How can a helical binder grip a surface where acidic and basic side chains lie beside aromatic rings and bare, glycine-rich backbone? Polar groups give up water when they are covered, and need suitable partners in return. This was the problem posed to an 84-residue minibinder by a site on 5-formyltetrahydrofolate cyclo-ligase from Acidaminococcaceae.

Target sequence: METRSLTEEKHRIRCELKETAAVFSGSYVSEASSAVCEKVLQSGEFREASVIFGYLSFRNEISVDAVLEEALRLGKIVAVPWIVSRTEMKAARLETLENLPTDRYGIRTTPEPVALVKPETIDLILVPGAGFSARGHRMGRGAGFYDRFLAHAGGFRLGISCDRFLREEIPVDEYDQPVEALVTETKFIYCKGV

Starting binder: MAEEARRYIRLLKRRSGEYSPEDSKTIAFALRFLHFVAREPELAAALIRRNRKEADRAVERFRAAGLDDLVRFLLRAYRYFESQ

All structures and binding effects described here came from computation, not experiment. Each mutant was made from, and compared with, the best design so far, called the incumbent. Mutations always refer to the binder, whose second helix supplied most of the starting interface.

## Mutant 1: K13H/R39K

Lys13 in helix 1 hydrogen-bonded to the backbone of target Thr121 and formed a salt bridge with Asp123. Arg39 in helix 2 paired with target Glu48. For predicted binding, K13H/R39K was very harmful. The mutant could not be placed reliably on the target. Weakened charge pairing was a possible cause, but neither mutation was tested alone.

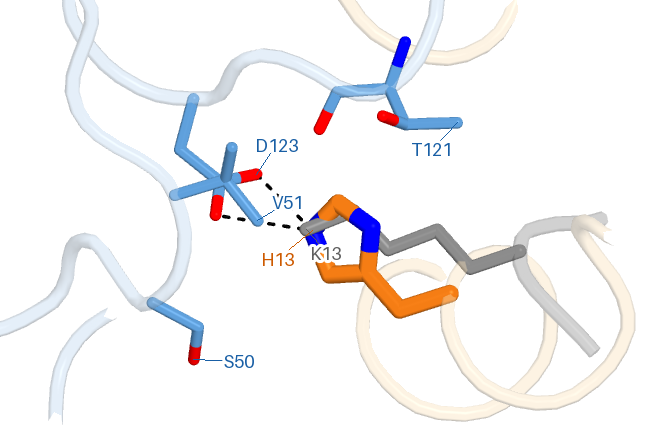
K13H near target Ser50, Val51, Thr121 and Asp123, with the old side chain gray, the new one orange and target residues blue. These views use one predicted model apiece and draw its polar contacts as dashes; the text goes by what most predictions agree on, which may be fewer bonds.

## Mutant 2: R50P

Arg50 in helix 3 rested against target Val194. Compared with the incumbent, R50P produced much looser predicted binding. Proline made no lasting target contact, and binder Arg32 lost its hydrogen bond to target Gly155. Lacking an amide hydrogen, proline probably disturbed the helix and shifted the wider interface.

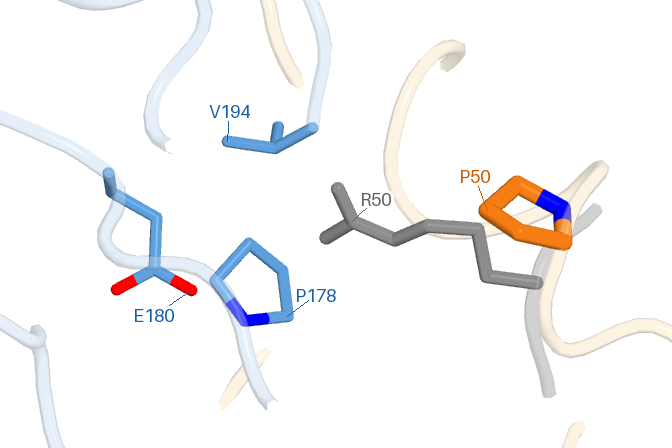
R50P with target Pro178, Glu180 and Val194.

## Mutant 3: L31G/R49K

Leu31 in helix 2 lay against target Glu120, while Arg49 in helix 3 had no regular partner on the target. The computed outcome of L31G/R49K was a greatly destabilized complex. No dependable binding geometry emerged. Glycine removes packing surface and loosens helices, making it the likelier culprit, though an unproven one.

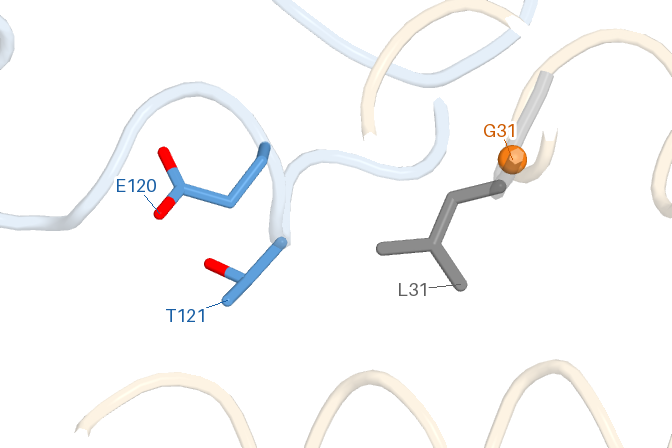
L31G beside target Glu120 and Thr121.

## Mutant 4: K25A/R50K

Lys25 in helix 2 leaned on target Ala151 and His152, and binder Arg50 on target Val194. The modelled interaction of K25A/R50K lost strength against the incumbent. Lys50 hydrogen-bonded to the backbone of target Gly193 and Val194, but Ala25 only grazed the old partners, and binder Ser24 and Arg32 lost hydrogen bonds. The losses along helix 2 apparently outweighed the gain.

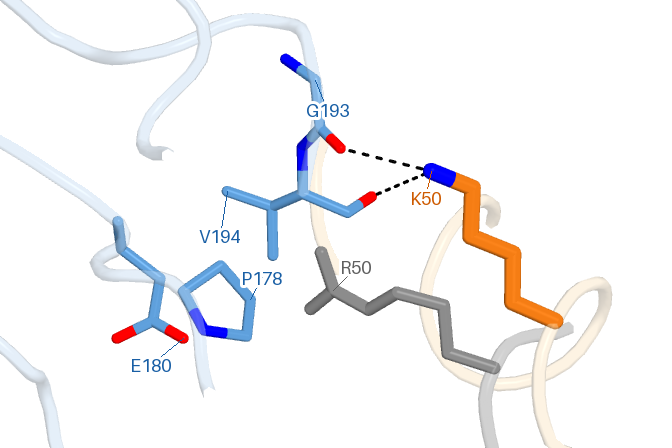
R50K with target Pro178, Glu180, Gly193 and Val194.

## Mutant 5: L43Y

Leu43 in helix 3 touched target Glu180. With L43Y, the binder was predicted to bind more avidly. Tyrosine kept that contact and added a hydrogen bond to the Glu180 backbone, which a leucine side chain cannot offer and which probably explained the gain. This mutant became the incumbent.

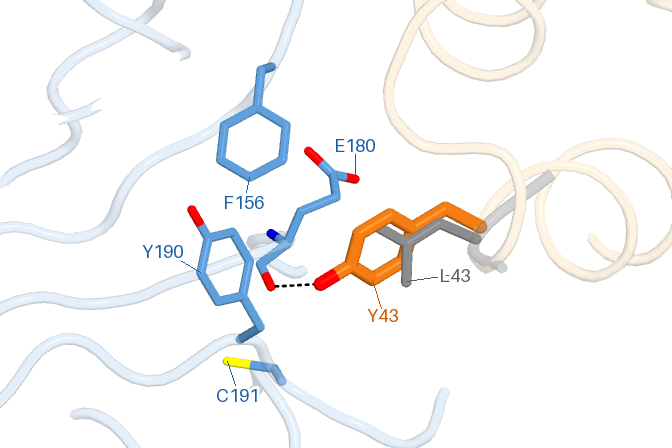
L43Y among target Phe156, Glu180, Tyr190 and Cys191.

## Mutant 6: K13T/Y43N

Lys13 held target Thr121 and Asp123, and the newly installed Tyr43 held target Glu180. K13T/Y43N was severely detrimental to computed binding. The model gave no trustworthy arrangement of the complex. Both replacements can form hydrogen bonds, but they may have been too short to reach, and threonine cannot form a salt bridge.

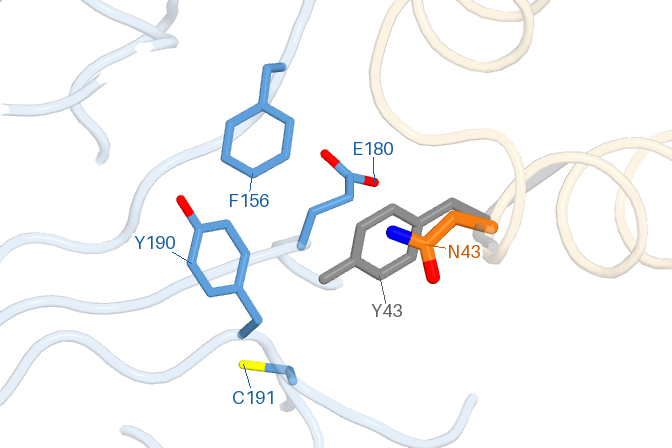
Y43N laid onto the earlier design's pose, with target Phe156, Glu180, Tyr190 and Cys191.

## Mutant 7: I9L/S24D

Ile9 in helix 1 made no consistent target contact, whereas Ser24 in helix 2 hydrogen-bonded to target His152. Relative to the incumbent, I9L/S24D gave far looser modelled binding. Leu9 likewise found no partner. Asp24 still touched His152 but lost the hydrogen bond and brought negative charge near target Glu120, suggesting that repulsion had replaced a favorable contact.

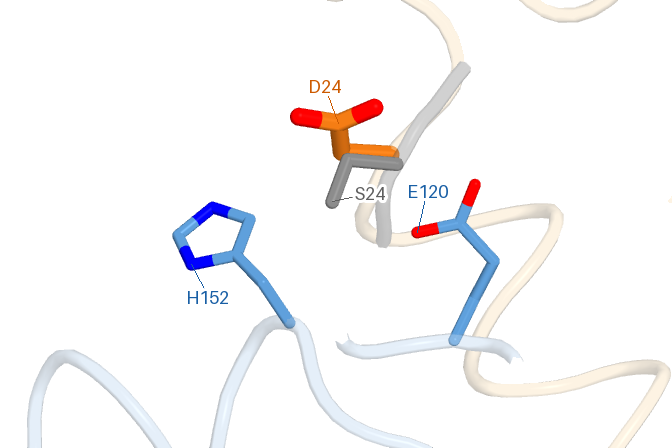
S24D with target Glu120 and His152.

## Mutant 8: E40N/R50K

Glu40, in the loop after helix 2, touched target Phe156 and sat near the like-charged Glu45. Binder Arg50 by now hydrogen-bonded to the backbone of target Val194. The predicted outcome of E40N/R50K was a more stable complex, and both mutations were carried forward.

Asn40 kept the Phe156 contact and hydrogen-bonded to Glu45, while Lys50 bonded to the backbone of target Gly193. Binder Arg6 also gained a salt bridge with target Glu48. Turning repulsion into a hydrogen bond plausibly helped, although the two mutations' contributions were not separated.

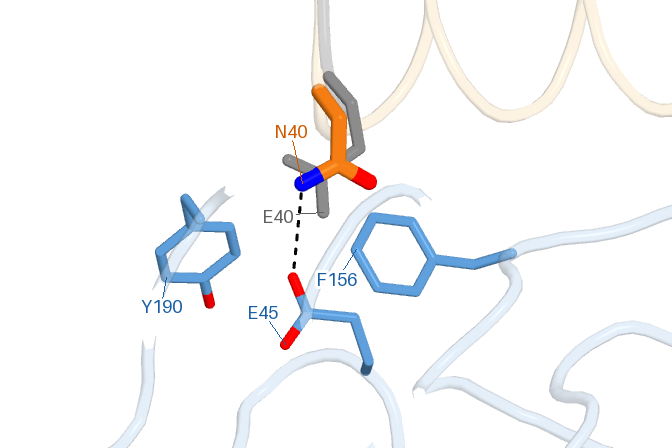
E40N beside target Glu45, Phe156 and Tyr190.

## Mutant 9: S16T/K50L

Ser16 in helix 1 brushed target Lys118 and Thr121, while binder Lys50 engaged target Gly193 and Val194. The computed interaction of S16T/K50L was weaker than the incumbent's. Thr16 made a backbone hydrogen bond to Lys118, but Leu50 lost the bond to Gly193 and scarcely reached Val194. The target's chain end seemed to prefer a long, positively charged donor.

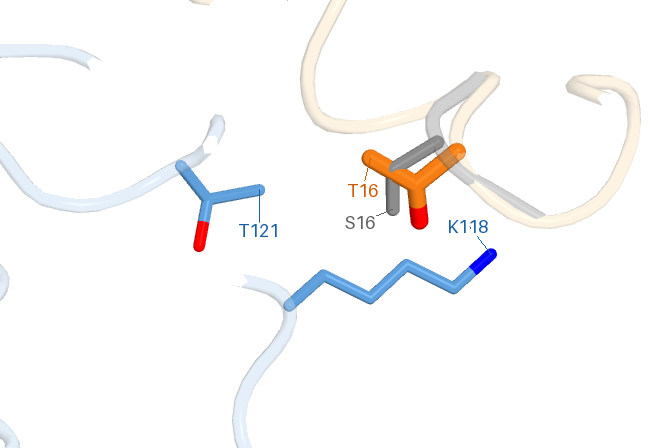
S16T near target Lys118 and Thr121.

## Mutant 10: R6N/F36Y

Arg6 in helix 1 paired with target Glu48, and Phe36 in helix 2 lay against target Glu180. With R6N/F36Y, the binder was expected to bind far less avidly. Tyr36 kept its contact, but Asn6 lost the salt bridge, and binder Arg32 traded its bond to target Gly155 for a backbone bond to Gly154. Either mutation could have caused this shift.

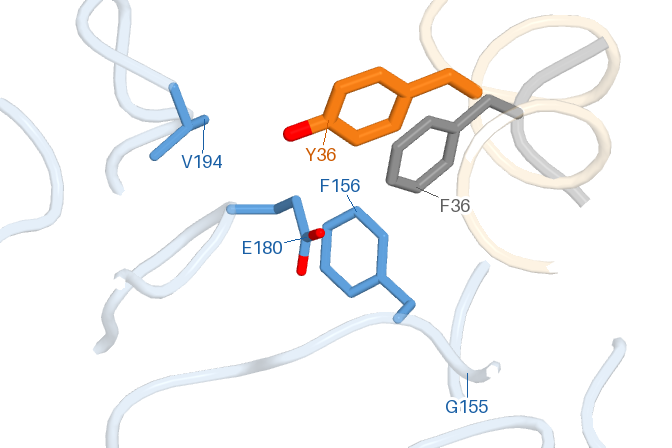
F36Y with target Gly155, Phe156, Glu180 and Val194.

## Mutant 11: S16A/R39H

Ser16 lightly touched target Lys118 and Thr121. Binder Arg39 now contacted target Gly44 and paired with Glu45, but lay near the target's positive Arg47. For predicted binding, S16A/R39H was beneficial, and it became the incumbent.

Ala16 remained peripheral, and His39 settled against target Glu48. The gain came even though binder Arg6 lost its salt bridge and binder His35 its hydrogen bond to target Asp123. Mostly neutral histidine may have eased repulsion from Arg47, and alanine may have steadied helix 1.

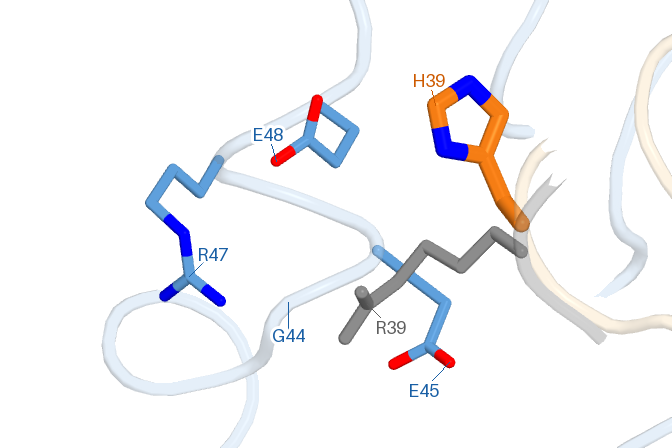
R39H among target Gly44, Glu45, Arg47 and Glu48.

## Mutant 12: G17Y/R32E

Gly17 in helix 1 skimmed target Lys118. Arg32 in helix 2 lay across target Gly154, Gly155 and Arg157, bonding to the Gly155 backbone and pairing with Glu180. Against the incumbent, G17Y/R32E produced much looser computed binding. No convincing pose was found. Charge reversal beside Glu180 was a likely cause, though the bulk of Tyr17 could have contributed.

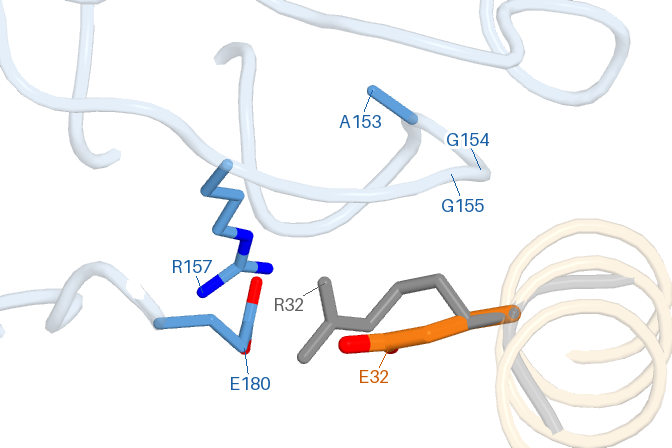
R32E laid onto the earlier design's pose, with target Ala153, Gly154, Gly155, Arg157 and Glu180.

## Mutant 13: A28Y/L31Y

In helix 2, Ala28 fitted against target His152 and Ala153, and Leu31 against target Glu120. The modelled outcome of A28Y/L31Y was a sharply destabilized complex. The binder's placement became uncertain, perhaps because two large rings could not fit where the helix approached the target so closely.

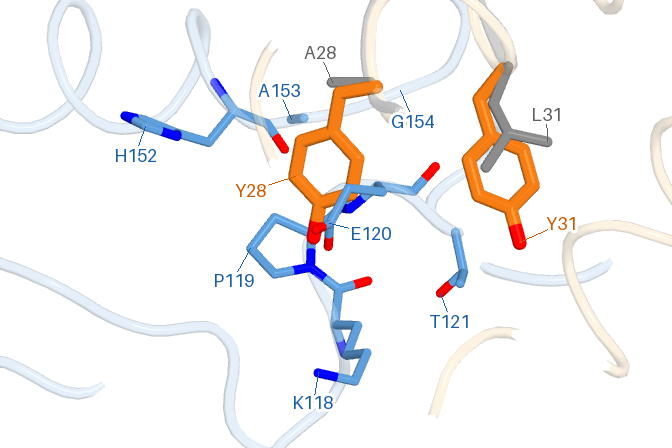
A28Y/L31Y laid onto the earlier design's pose, with target Lys118, Pro119, Glu120, Thr121, His152, Ala153 and Gly154.

## Mutant 14: A16Q/N40Y

Ala16 grazed target Lys118 and Thr121, while binder Asn40 bonded to target Glu45 and touched Phe156. The predicted interaction of A16Q/N40Y lost a great deal of strength against the incumbent. New contacts could not be assigned reliably. Tyrosine may have been too bulky to preserve the Glu45 bond, but glutamine's role remained unknown.

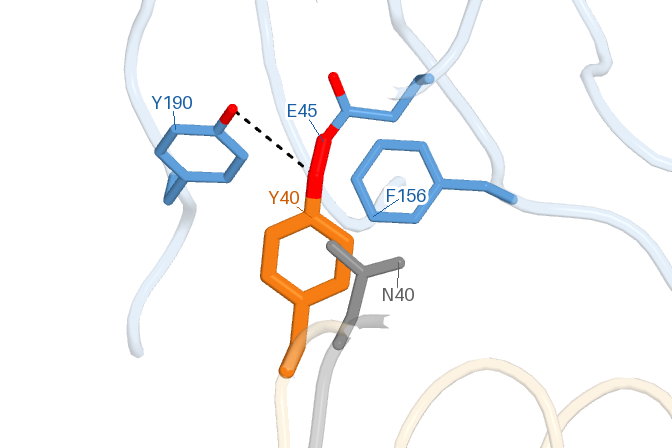
N40Y with target Glu45, Phe156 and Tyr190.

## Mutant 15: G17D

Gly17 made only glancing contact with target Lys118. With G17D, the binder was predicted to bind about as before, and the incumbent stayed. Aspartate also hardly reached Lys118 and formed no salt bridge, so a nearby opposite charge was apparently not enough.

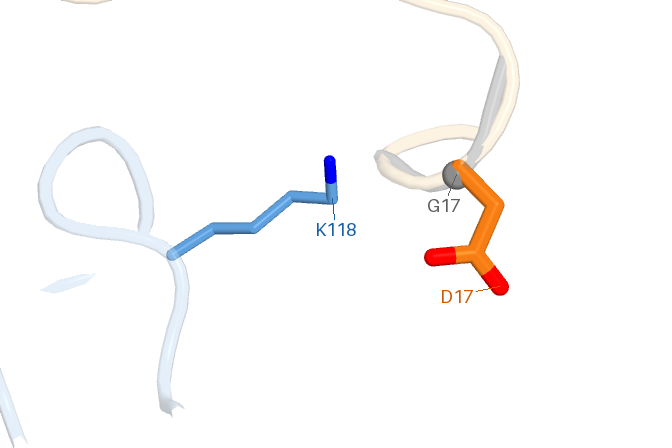
G17D near target Lys118.

## Mutant 16: A46S

Ala46 in helix 3 had no persistent target contact. For computed binding, A46S was essentially inconsequential, and it was not kept. Serine added a hydrogen bond to the backbone of target Val194, which perhaps only repaid the cost of displacing water.

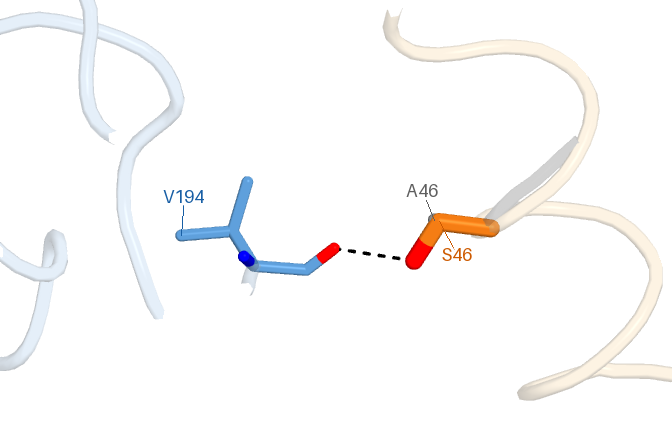
A46S beside target Val194.

## Mutant 17: Y19E

Tyr19, in the loop after helix 1, just reached target Lys118. Compared with the incumbent, Y19E produced looser predicted binding. Glu19 found no stable partner, and binder Ser24 lost its packing against target His152. The ring may have supported the start of helix 2, since its own target contact explained little.

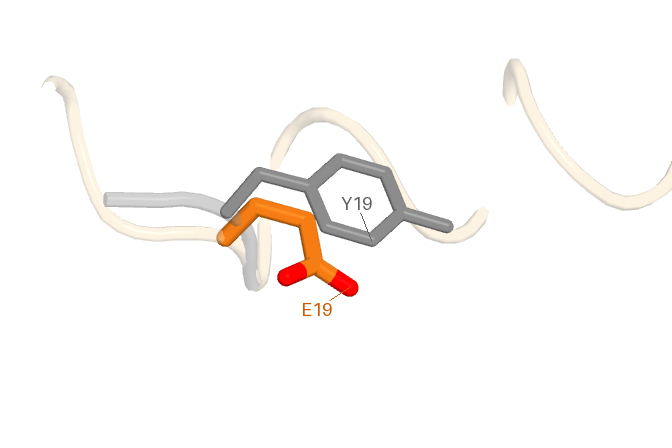
Y19E, with no target residue close enough to be drawn.

## What the target wanted

The best design carried S16A/R39H/E40N/L43Y/R50K. It was predicted to bind far better than the starting design, with a confidently modelled interface.

Final binder: MAEEARRYIRLLKRRAGEYSPEDSKTIAFALRFLHFVAHNPEYAAALIRKNRKEADRAVERFRAAGLDDLVRFLLRAYRYFESQ

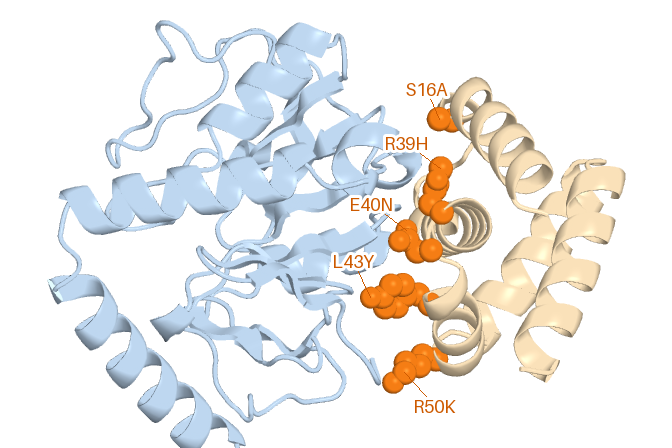
The whole final complex, with the target pale blue, the binder pale orange and side chains that differ from the start as orange spheres.

The predictions favored keeping the central contacts: binder Lys13 and Arg32 as long cations reaching both target carboxylates and backbone, and Ser24 as a small, neutral partner for target His152. Binder Lys25, Ile27, a small Ala28, Leu31 and Phe36 supplied the packing along helix 2.

Around that core, they favored a hydrogen-bonding tyrosine at binder position 43, largely neutral polar residues at 39 and 40 facing the target's mixed charges, and a long basic side chain at 50. Of the adopted mutations, only L43Y was tested alone, so the other preferences were less certain.

They disfavored mutants that placed acids near target Glu120 or Glu180, shortened the anchoring side chains, crowded binder positions 28 and 31, replaced binder Tyr19 with an acid, or put glycine or proline into the contacting helices. An extra charge or hydrogen bond at the rim did not by itself ensure better predicted binding.